# Recognition of the CcmA strand edges by a minibinder

The surface that this binder covered on the bacterial cell shape determination protein CcmA consisted mainly of two β-strands and the short turn between them. Such a surface offers backbone groups for strand pairing, with polar and nonpolar side chains alongside. The binder was a miniprotein of 93 residues.

Target sequence: MRSNKQNLSIIDKELKIDGSIESCGKLIIKGEVKGTIDGDVVIIAQDGKVNSNLTKVSSVTIGGSFEGELIASKELILLATGSCEGKVVCQDLIVENGGMLNADISCKTTSKMESGKKEKSFFSKKTGSEQKDEKQIEV

Starting binder sequence: NNSEPESAVLINVKGKKGRSLNFVLTPEGEGESSWRLSFYALFFIIQAVEALDKGELTEEVVEELFEKYKKYSDYSLMLRIKKQIIEQVRQNQ

The predicted pose of the binder on its target:
């Protein structure tokens, strides 16, 4: 799904949605959402409430409350008024003083740390020269 | 005192078997109001919680994990996280 950077959608205060939301671009939630969200950049405003069995986004900013399962492929930003509970997959977490996070957290991939470690491997033993080794991994 | 009100970031990271590690981040100096937990800081915490969940988290394990990841993230924040994990390990002995 390609992002459309200029699109803006707003679920305003007092609106309550129970269902599935698909959005590209920016989605601002000031009201209540229950269900699933498949989005790109999502902002849960201070009065926003999301109870979601699955929210899948690139970036989410939480100023209100989120409960459920959240997959943020880039980052989760928890503002001073925000709370997040449940299961979270993210790569980067920014928290402001006052925020609350209570979650089972995982990172969706470890390839950043182990890319290509298959390495120079090789072989067994080489009479060659380099000694294997590898042991010292640069960093 | 003329400081800001008492506030903190409260982070509870849960394992699959219901055990968890808790972190409380409060400002420690001038102007500190937010913290960034990069991928490597998150991974440090996640590995510690997994070890805790298996009953295998010891101070030595925490130190080994810290040494592995400390250079890839904000060092002072990593130290604060490590200290809080070690305190929780000691409380469970």
């Amino acid at each position: 799904m390609r992002s459309n950077k200029q699109n803006l959608s707003i679920i305003d205060k007092e609106l309550k949605i129970d269902g599935s939301i698909e959005s590209c671009g920016k989605l601002i939630i000031k009201g209540e959402v229950k269900g699933t969200i498949d989005g790109d950049v999502v902002i849960i405003a201070q009065d926003g409430k999301v109870n979601s069995n699955l929210t899948k986004v690139s970036s989410v900013t939480i100023g209100g409350s989120f409960e459920g399962e959240l997959i943020a492929s880039k980052e989760l930003i928890l503002l001073a008024t925000g709370s997040c509970e449940g299961k979270v997959v993210c790569q980067d977490l920014i928290v402001e003083n006052g925020g609350m996070l209570n979650a089972d957290i995982s990172c969706k991939t470890t390839s950043k740390m182990e890319s290509g470690k298959k390495e120079k491997s090789f072989f067994s033993k080489k009479t060659g020269s380099e000694q294997k080794d590898e042991k010292q991994i640069e960093v | 005192n003329n400081s800001e009100p008492e506030s903190a970031v409260l982070i509870n990271v849960k394992g699959k078997k219901g055990r968890s590690l808790n972190f409380v981040l409060t400002p420690e100096g001038e102007g500190e109001s937010s913290w960034r937990l990069s991928f490597y800081a998150l991974f440090f915490i996640i590995q510690a919680v997994e070890a805790l969940d298996k009953g295998e988290l010891t101070e030595e394990v925490v130190e080994e994990l810290f040494e592995k990841y400390k250079k890839y993230s904000d060092y002072s924040l990593m130290l604060r996280i490590k200290k809080q994990i070690i305190e929780q390990v000691r409380q469970n002995q």

All structures and binding effects described here were computed, not measured.

In the starting model, binder strand 1 paired with the target from G99 to A103, and binder strand 3 paired with target L93 and V95. Binder loops met the target's turn at N97 and G98, while helix 1 lay against target Q91 to L93, I105 to C107 and M113. Each design was made from, and compared with, the best design so far, called the template. All substitutions were in the binder.

## 1. F39S

Scoring F39S suggested poorer binding to the target. In helix 1, binder F39 had rested against target Q91, C107 and M113. Serine kept the backbone hydrogen bond to target Q91 and added one to D92, but gave up the ring's packing. Contacts also changed elsewhere, with binder W35 losing its packing against target V95 and N97. The new contacts apparently did not repay these losses, and the starting design remained the template.

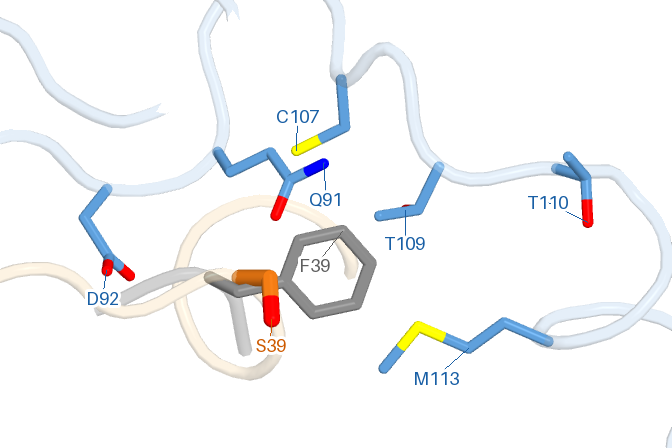
F39S, with the old side chain in gray, the new one in orange and target Q91, D92, C107 and M113 among the residues in blue. In every panel, a dashed line is a polar contact in that particular model; only those that persist from model to model count as bonds in the text.

## 2. K71L

Applied to this binder, K71L was predicted to be highly detrimental to binding. Binder K71, in helix 2, had made no steady contact with the target, yet the leucine variant could not be placed on it with confidence. The contacts did not explain the loss, and lysine was retained.

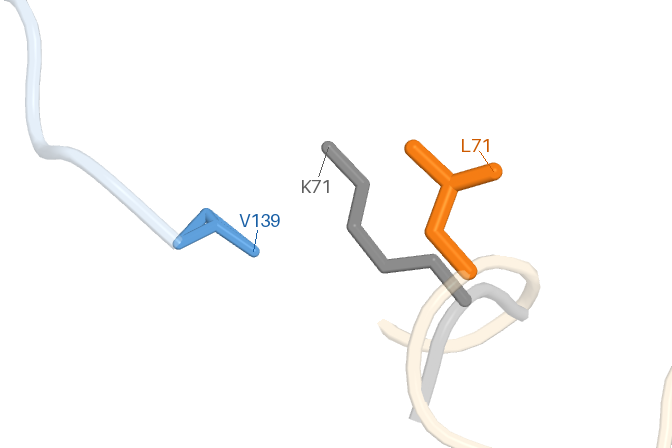
K71L laid onto the template's pose, with target V139.

## 3. W35Y and L37F

Against the template, W35Y with L37F gave stronger predicted binding. Both positions lay in binder strand 3 and kept their backbone hydrogen bonds, to target V95 and L93 respectively. Tyrosine lost the tryptophan's packing against target V95 and N97, while phenylalanine leaned on target L93 as leucine had. Elsewhere, binder N12 gained a hydrogen bond to target N102. The aromatic ring may have covered target L93 more fully, although this design alone could not divide the credit. Both substitutions entered the template.

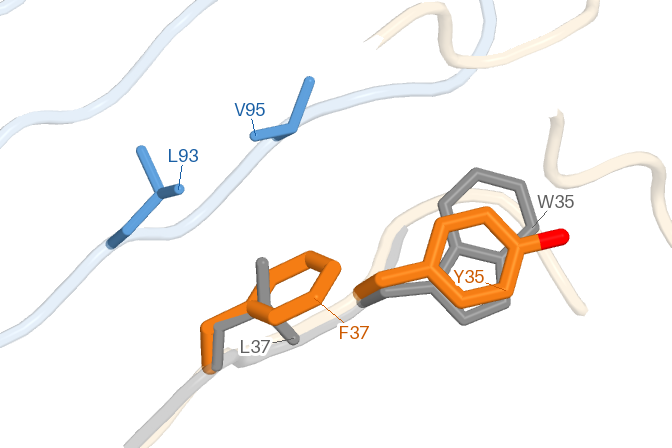
W35Y and L37F beside target L93 and V95, with the old binder laid onto the new pose.

## 4. L42K

L42K made a far worse binder in the prediction. From helix 1, binder L42 had nestled against target D92, L93 and C107, whereas the lysine variant had no reliable binding arrangement. The likely cause was the cost of removing a charged amine from water at a largely nonpolar contact. Leucine stayed.

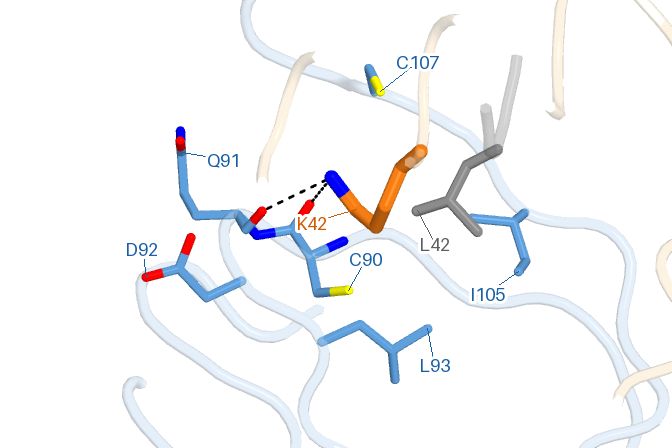
L42K among target C90, Q91, D92, L93, I105 and C107.

## 5. I46F

Evaluation of I46F suggested poorer binding. Binder I46, also in helix 1, had covered target I105, S106 and C107. The variant docked differently, with phenylalanine against the target's turn region, from V95 to G99. The original site may have been unable to accommodate the larger, rigid ring. The template was unchanged.

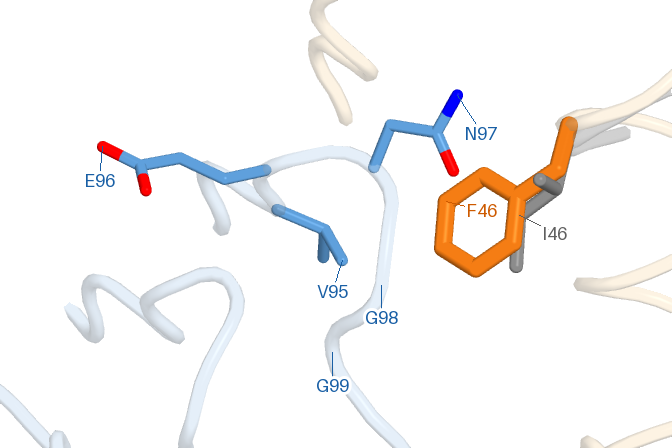
I46F with target V95 to G99, the old binder laid onto the new pose.

## 6. F37W

F37W was predicted to be severely detrimental to binding. Binder F37 had met target L93 through both backbone and side chain, and with tryptophan no dependable complex emerged. The indole was probably too bulky for a position whose backbone was held by strand pairing. Phenylalanine was kept.

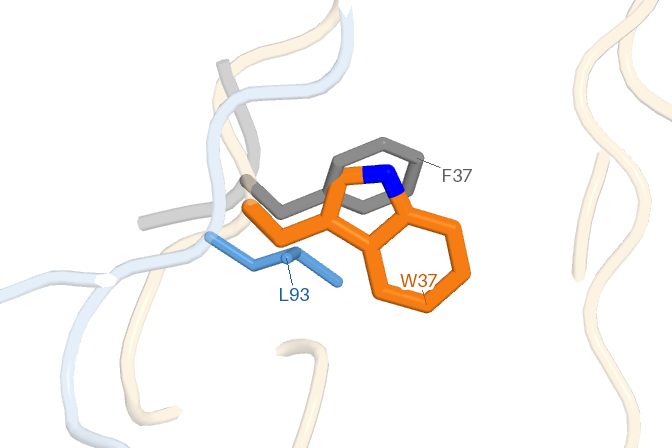
F37W beside target L93.

## 7. E4S

Compared with the template, E4S was computed to bind more strongly. Neither glutamate nor serine made lasting contact with the target from this position in the binder's N-terminal loop. The substitution removed a negative charge, but the contacts offered no reason for the gain. It was carried forward.

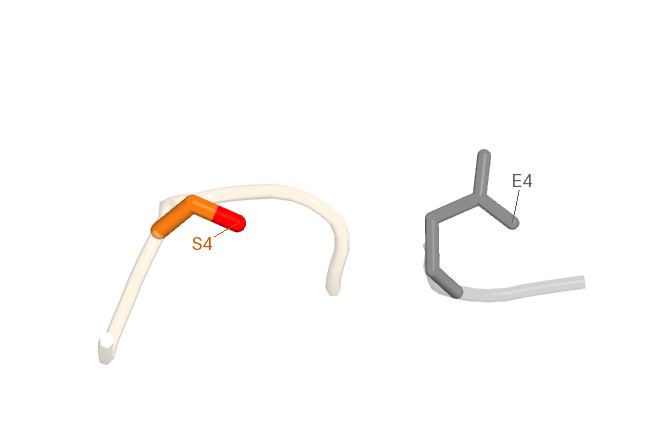
E4S with the old binder laid onto the new pose and no target residue near enough to draw.

## 8. I46M and K68W

I46M with K68W yielded a much worse predicted binder. Where isoleucine had spanned target I105 to C107, methionine reached only S106. In helix 2, tryptophan met target M113 and F122 from a position that had lacked steady contact, and binder L10 parted from target M100. Poorer packing at position 46 was a plausible cause, but neither substitution was tested alone. Neither was kept.

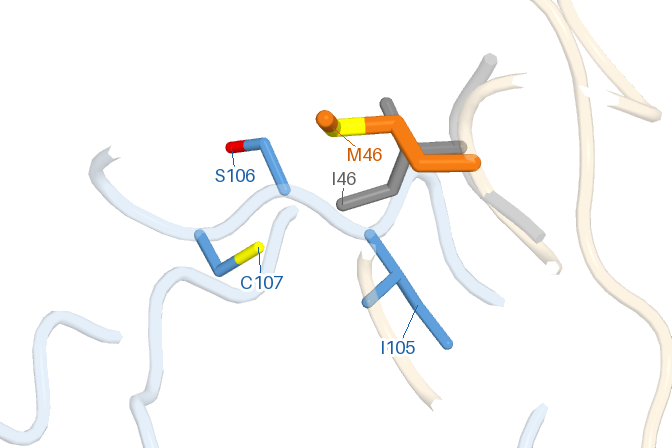
I46M beside target I105, S106 and C107.

## 9. F39S

Scoring F39S on the current template suggested better binding. By this stage the ring of binder F39 touched only target C107, having also reached Q91 and M113 in the starting design. Serine preserved the backbone hydrogen bond to target Q91, the binder shifted, and binder F43 settled against target C107 and T109.

The same substitution had been unfavorable in design 1. Here there was probably less ring packing to lose, and a neighbor in the helix could make up for it. The predicted value of a side chain thus depended on the rest of the sequence. F39S joined the template.

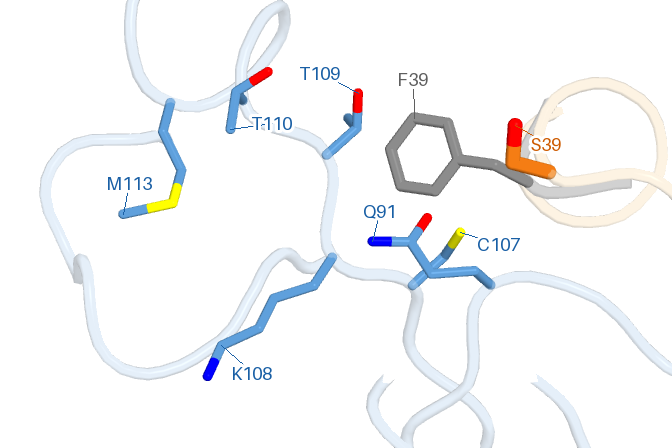
F39S with target Q91, C107 to T110 and M113.

## 10. F37K and L42M

Applied together, F37K and L42M were predicted to be strongly detrimental. Binder F37 and L42 had both pressed against target L93, with the leucine also reaching target C107. The variant could not be positioned reliably. A charge beside this nonpolar patch was the likelier cause, though methionine may have contributed. Both substitutions were set aside.

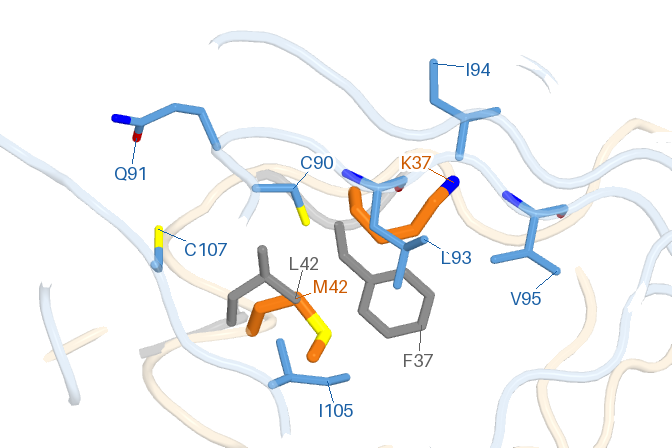
F37K and L42M laid onto the template's pose, with target residues including L93, V95, I105 and C107.

## 11. S7G

S7G and the template were about equivalent in modelled binding. In the loop before strand 1, binder S7 had touched target N97. Glycine instead formed a backbone hydrogen bond with target G98, which binder S4 now also contacted. The exchange appeared to balance out, and the template kept serine.

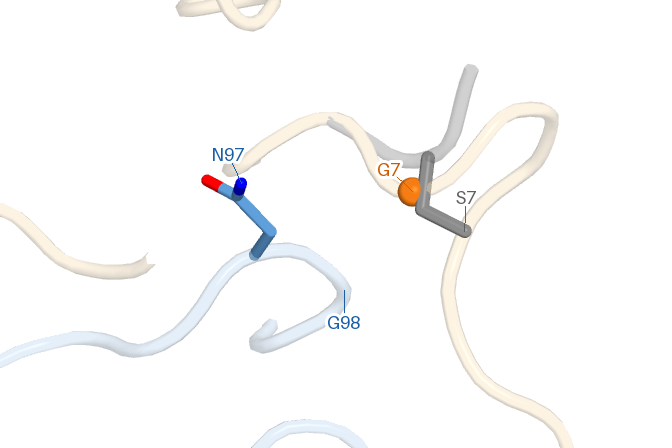
S7G near target N97 and G98, with the old binder laid onto the new pose.

## 12. P27T

P27T produced a worse binder by prediction. The binder's loop proline had rested against target N97; threonine hydrogen-bonded to that residue instead, and the binder moved on the target. Proline restricts its own backbone, and that restraint or the fit of its ring may have been worth more than the new bond. Proline remained.

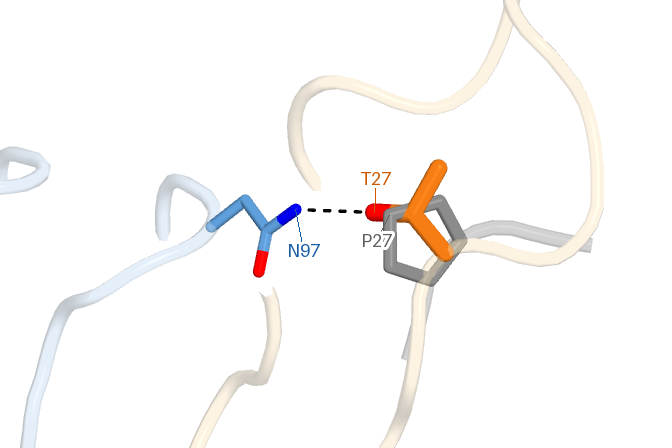
P27T near target N97, with the old binder laid onto the new pose.

## 13. K16N

Assessment of K16N suggested essentially unchanged binding. Binder K16, in a loop, had formed a salt bridge with target D104, which asparagine only grazed. Salt bridges open to water often contribute little, as may have been the case here. The substitution was not adopted.

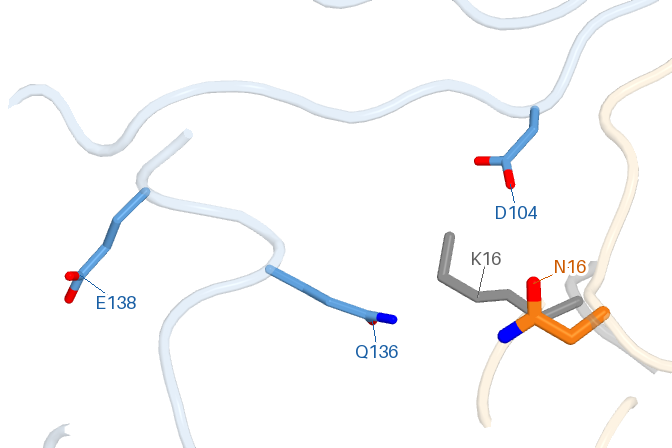
K16N with target D104, Q136 and E138.

## 14. F37L

In this binder, F37L was predicted to be detrimental. The return to the starting leucine preserved both the backbone hydrogen bond and the side-chain contact with target L93, so the difference presumably lay in the quality of the packing. This design isolated one half of design 3, albeit on a later template, and supported a contribution from phenylalanine, which stayed.

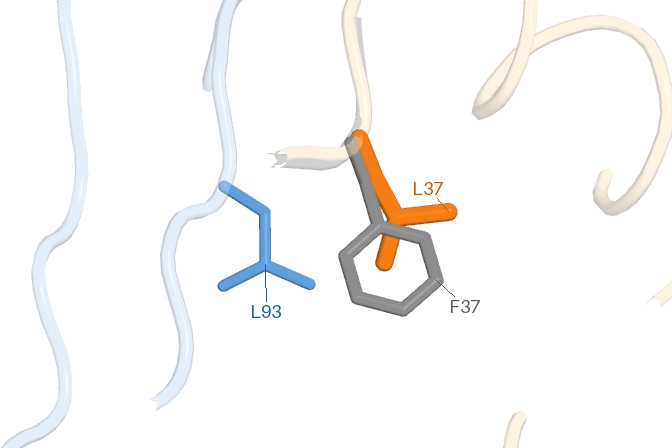
F37L beside target L93.

## 15. F37L and Q47E

Relative to the template, F37L with Q47E gave weaker computed binding. Leucine again kept the contacts with target L93, and binder position 47, in helix 1, had no steady target partner before or after. Binder F43 gained a contact with target T110. Because F37L alone was also unfavorable, the result did not require any effect of the glutamate. The template stood.

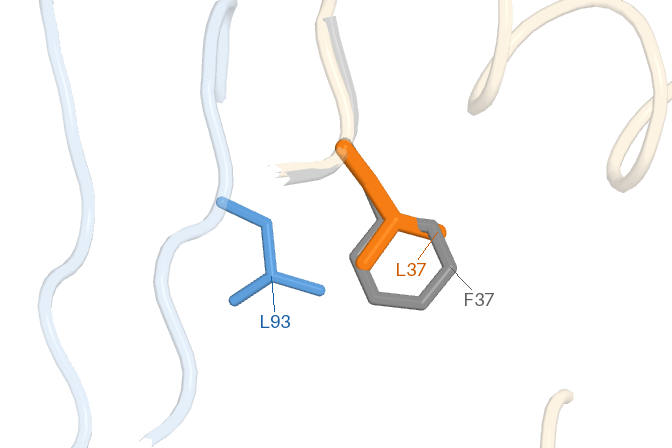
F37L in the double variant, beside target L93.

## 16. F43Y

F43Y brought no appreciable change in predicted binding. From binder helix 1, either ring lay against target C107 and T109. The shared aromatic surface seemed to supply the contact, with little benefit or cost from the hydroxyl. Phenylalanine was retained.

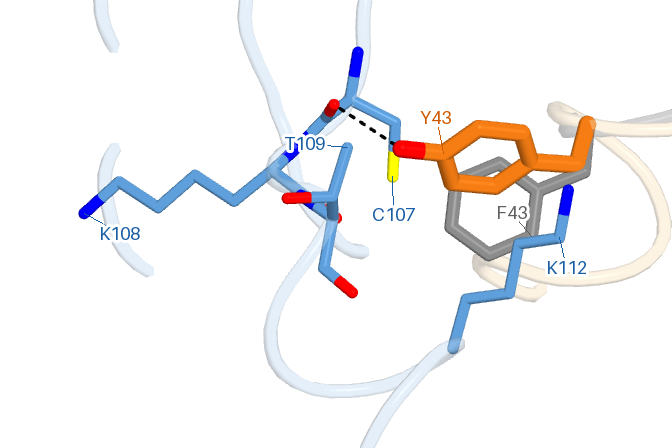
F43Y with target C107, K108, T109 and K112, the old binder laid onto the new pose.

## 17. N12Y

Scoring N12Y suggested much poorer binding. In binder strand 1, tyrosine maintained the backbone pairing with target L101 and A103 and still touched target N102, but lost the hydrogen bond that asparagine had made to it. Amide side chains on adjacent strands are well matched as donor and acceptor. Losing that match, perhaps together with the bulk of the ring, could account for the result. Asparagine stayed.

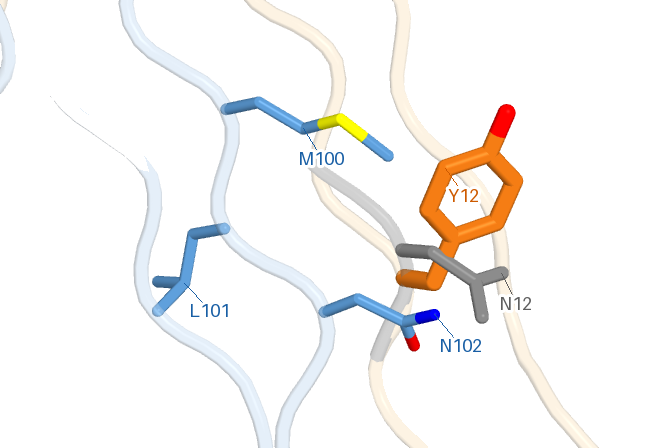
N12Y beside target M100, L101 and N102.

## 18. P27N

P27N was predicted to impair binding. Asparagine scarcely reached target N97, against which the binder's proline had sat. As with threonine in design 12, a polar side chain on a freer backbone seemed a poor replacement for the compact ring. The template was unchanged.

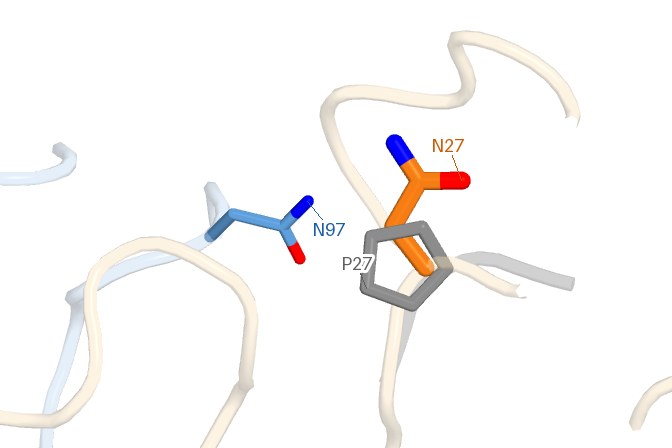
P27N near target N97, with the old binder laid onto the new pose.

## 19. V9A

Set against the template, V9A was stronger in predicted binding. In binder strand 1, alanine preserved the contact with target V95. Binder I11 now also reached target V95, and binder Y35 both hydrogen-bonded to target N97 and lay against it. The smaller side chain probably let its neighbors approach the target more closely. V9A was carried forward.

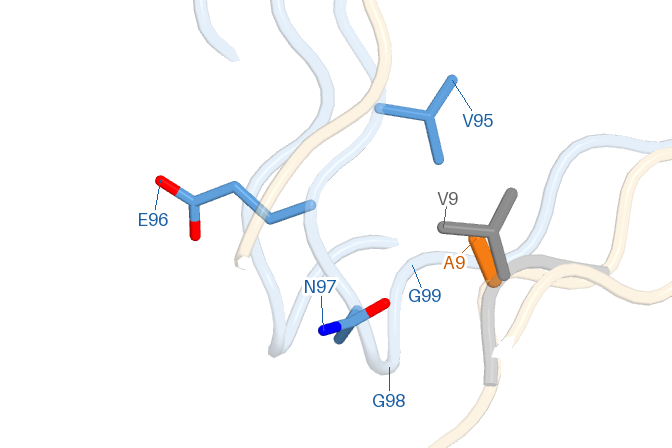
V9A with target V95, E96, N97, G98 and G99.

## The resulting binder and the target's preferences

Design 19 was the best of the series, combining E4S, V9A, W35Y, L37F and F39S. It was predicted to bind far better than the starting design, and its interface was modelled with confidence.

Final binder sequence: NNSSPESAALINVKGKKGRSLNFVLTPEGEGESSYRFSSYALFFIIQAVEALDKGELTEEVVEELFEKYKKYSDYSLMLRIKKQIIEQVRQNQ

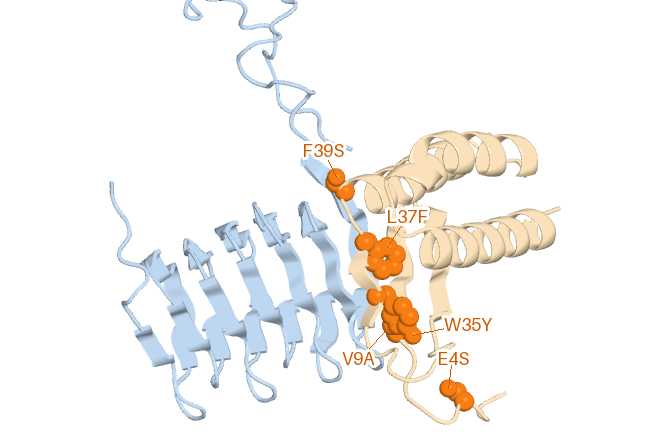
The final complex, with the target in pale blue, the binder in pale orange and the side chains that differ from the start as orange spheres.

The predictions favored a binder that paired with both target strands. The backbones of binder A8, L10, N12 and K14 bonded along target G98 to A103, and those of binder S33, Y35, F37 and S39 along target N97 to Q91. Binder R36 added a salt bridge to target D92, although its value was never tested.

On this framework, the predictions preferred nonpolar side chains of particular sizes. Target L93 was best served by phenylalanine at binder position 37 and leucine at 42, and target I105 to C107 by isoleucine at binder position 46. Either phenylalanine or tyrosine suited binder position 43. Near the target's turn, alanine was favored at binder position 9 and proline at 27, while asparagine at binder position 12 complemented target N102. Serine at binder position 39 helped only on the later template, and the separate worth of Y35 remained unknown.

The predictions disfavored designs that put lysine beside target L93, enlarged binder positions 12, 37 or 46 with a bulky ring, or replaced binder P27 with a polar residue. They also preferred serine at binder position 4 and lysine at 71, for reasons that the interface contacts did not reveal.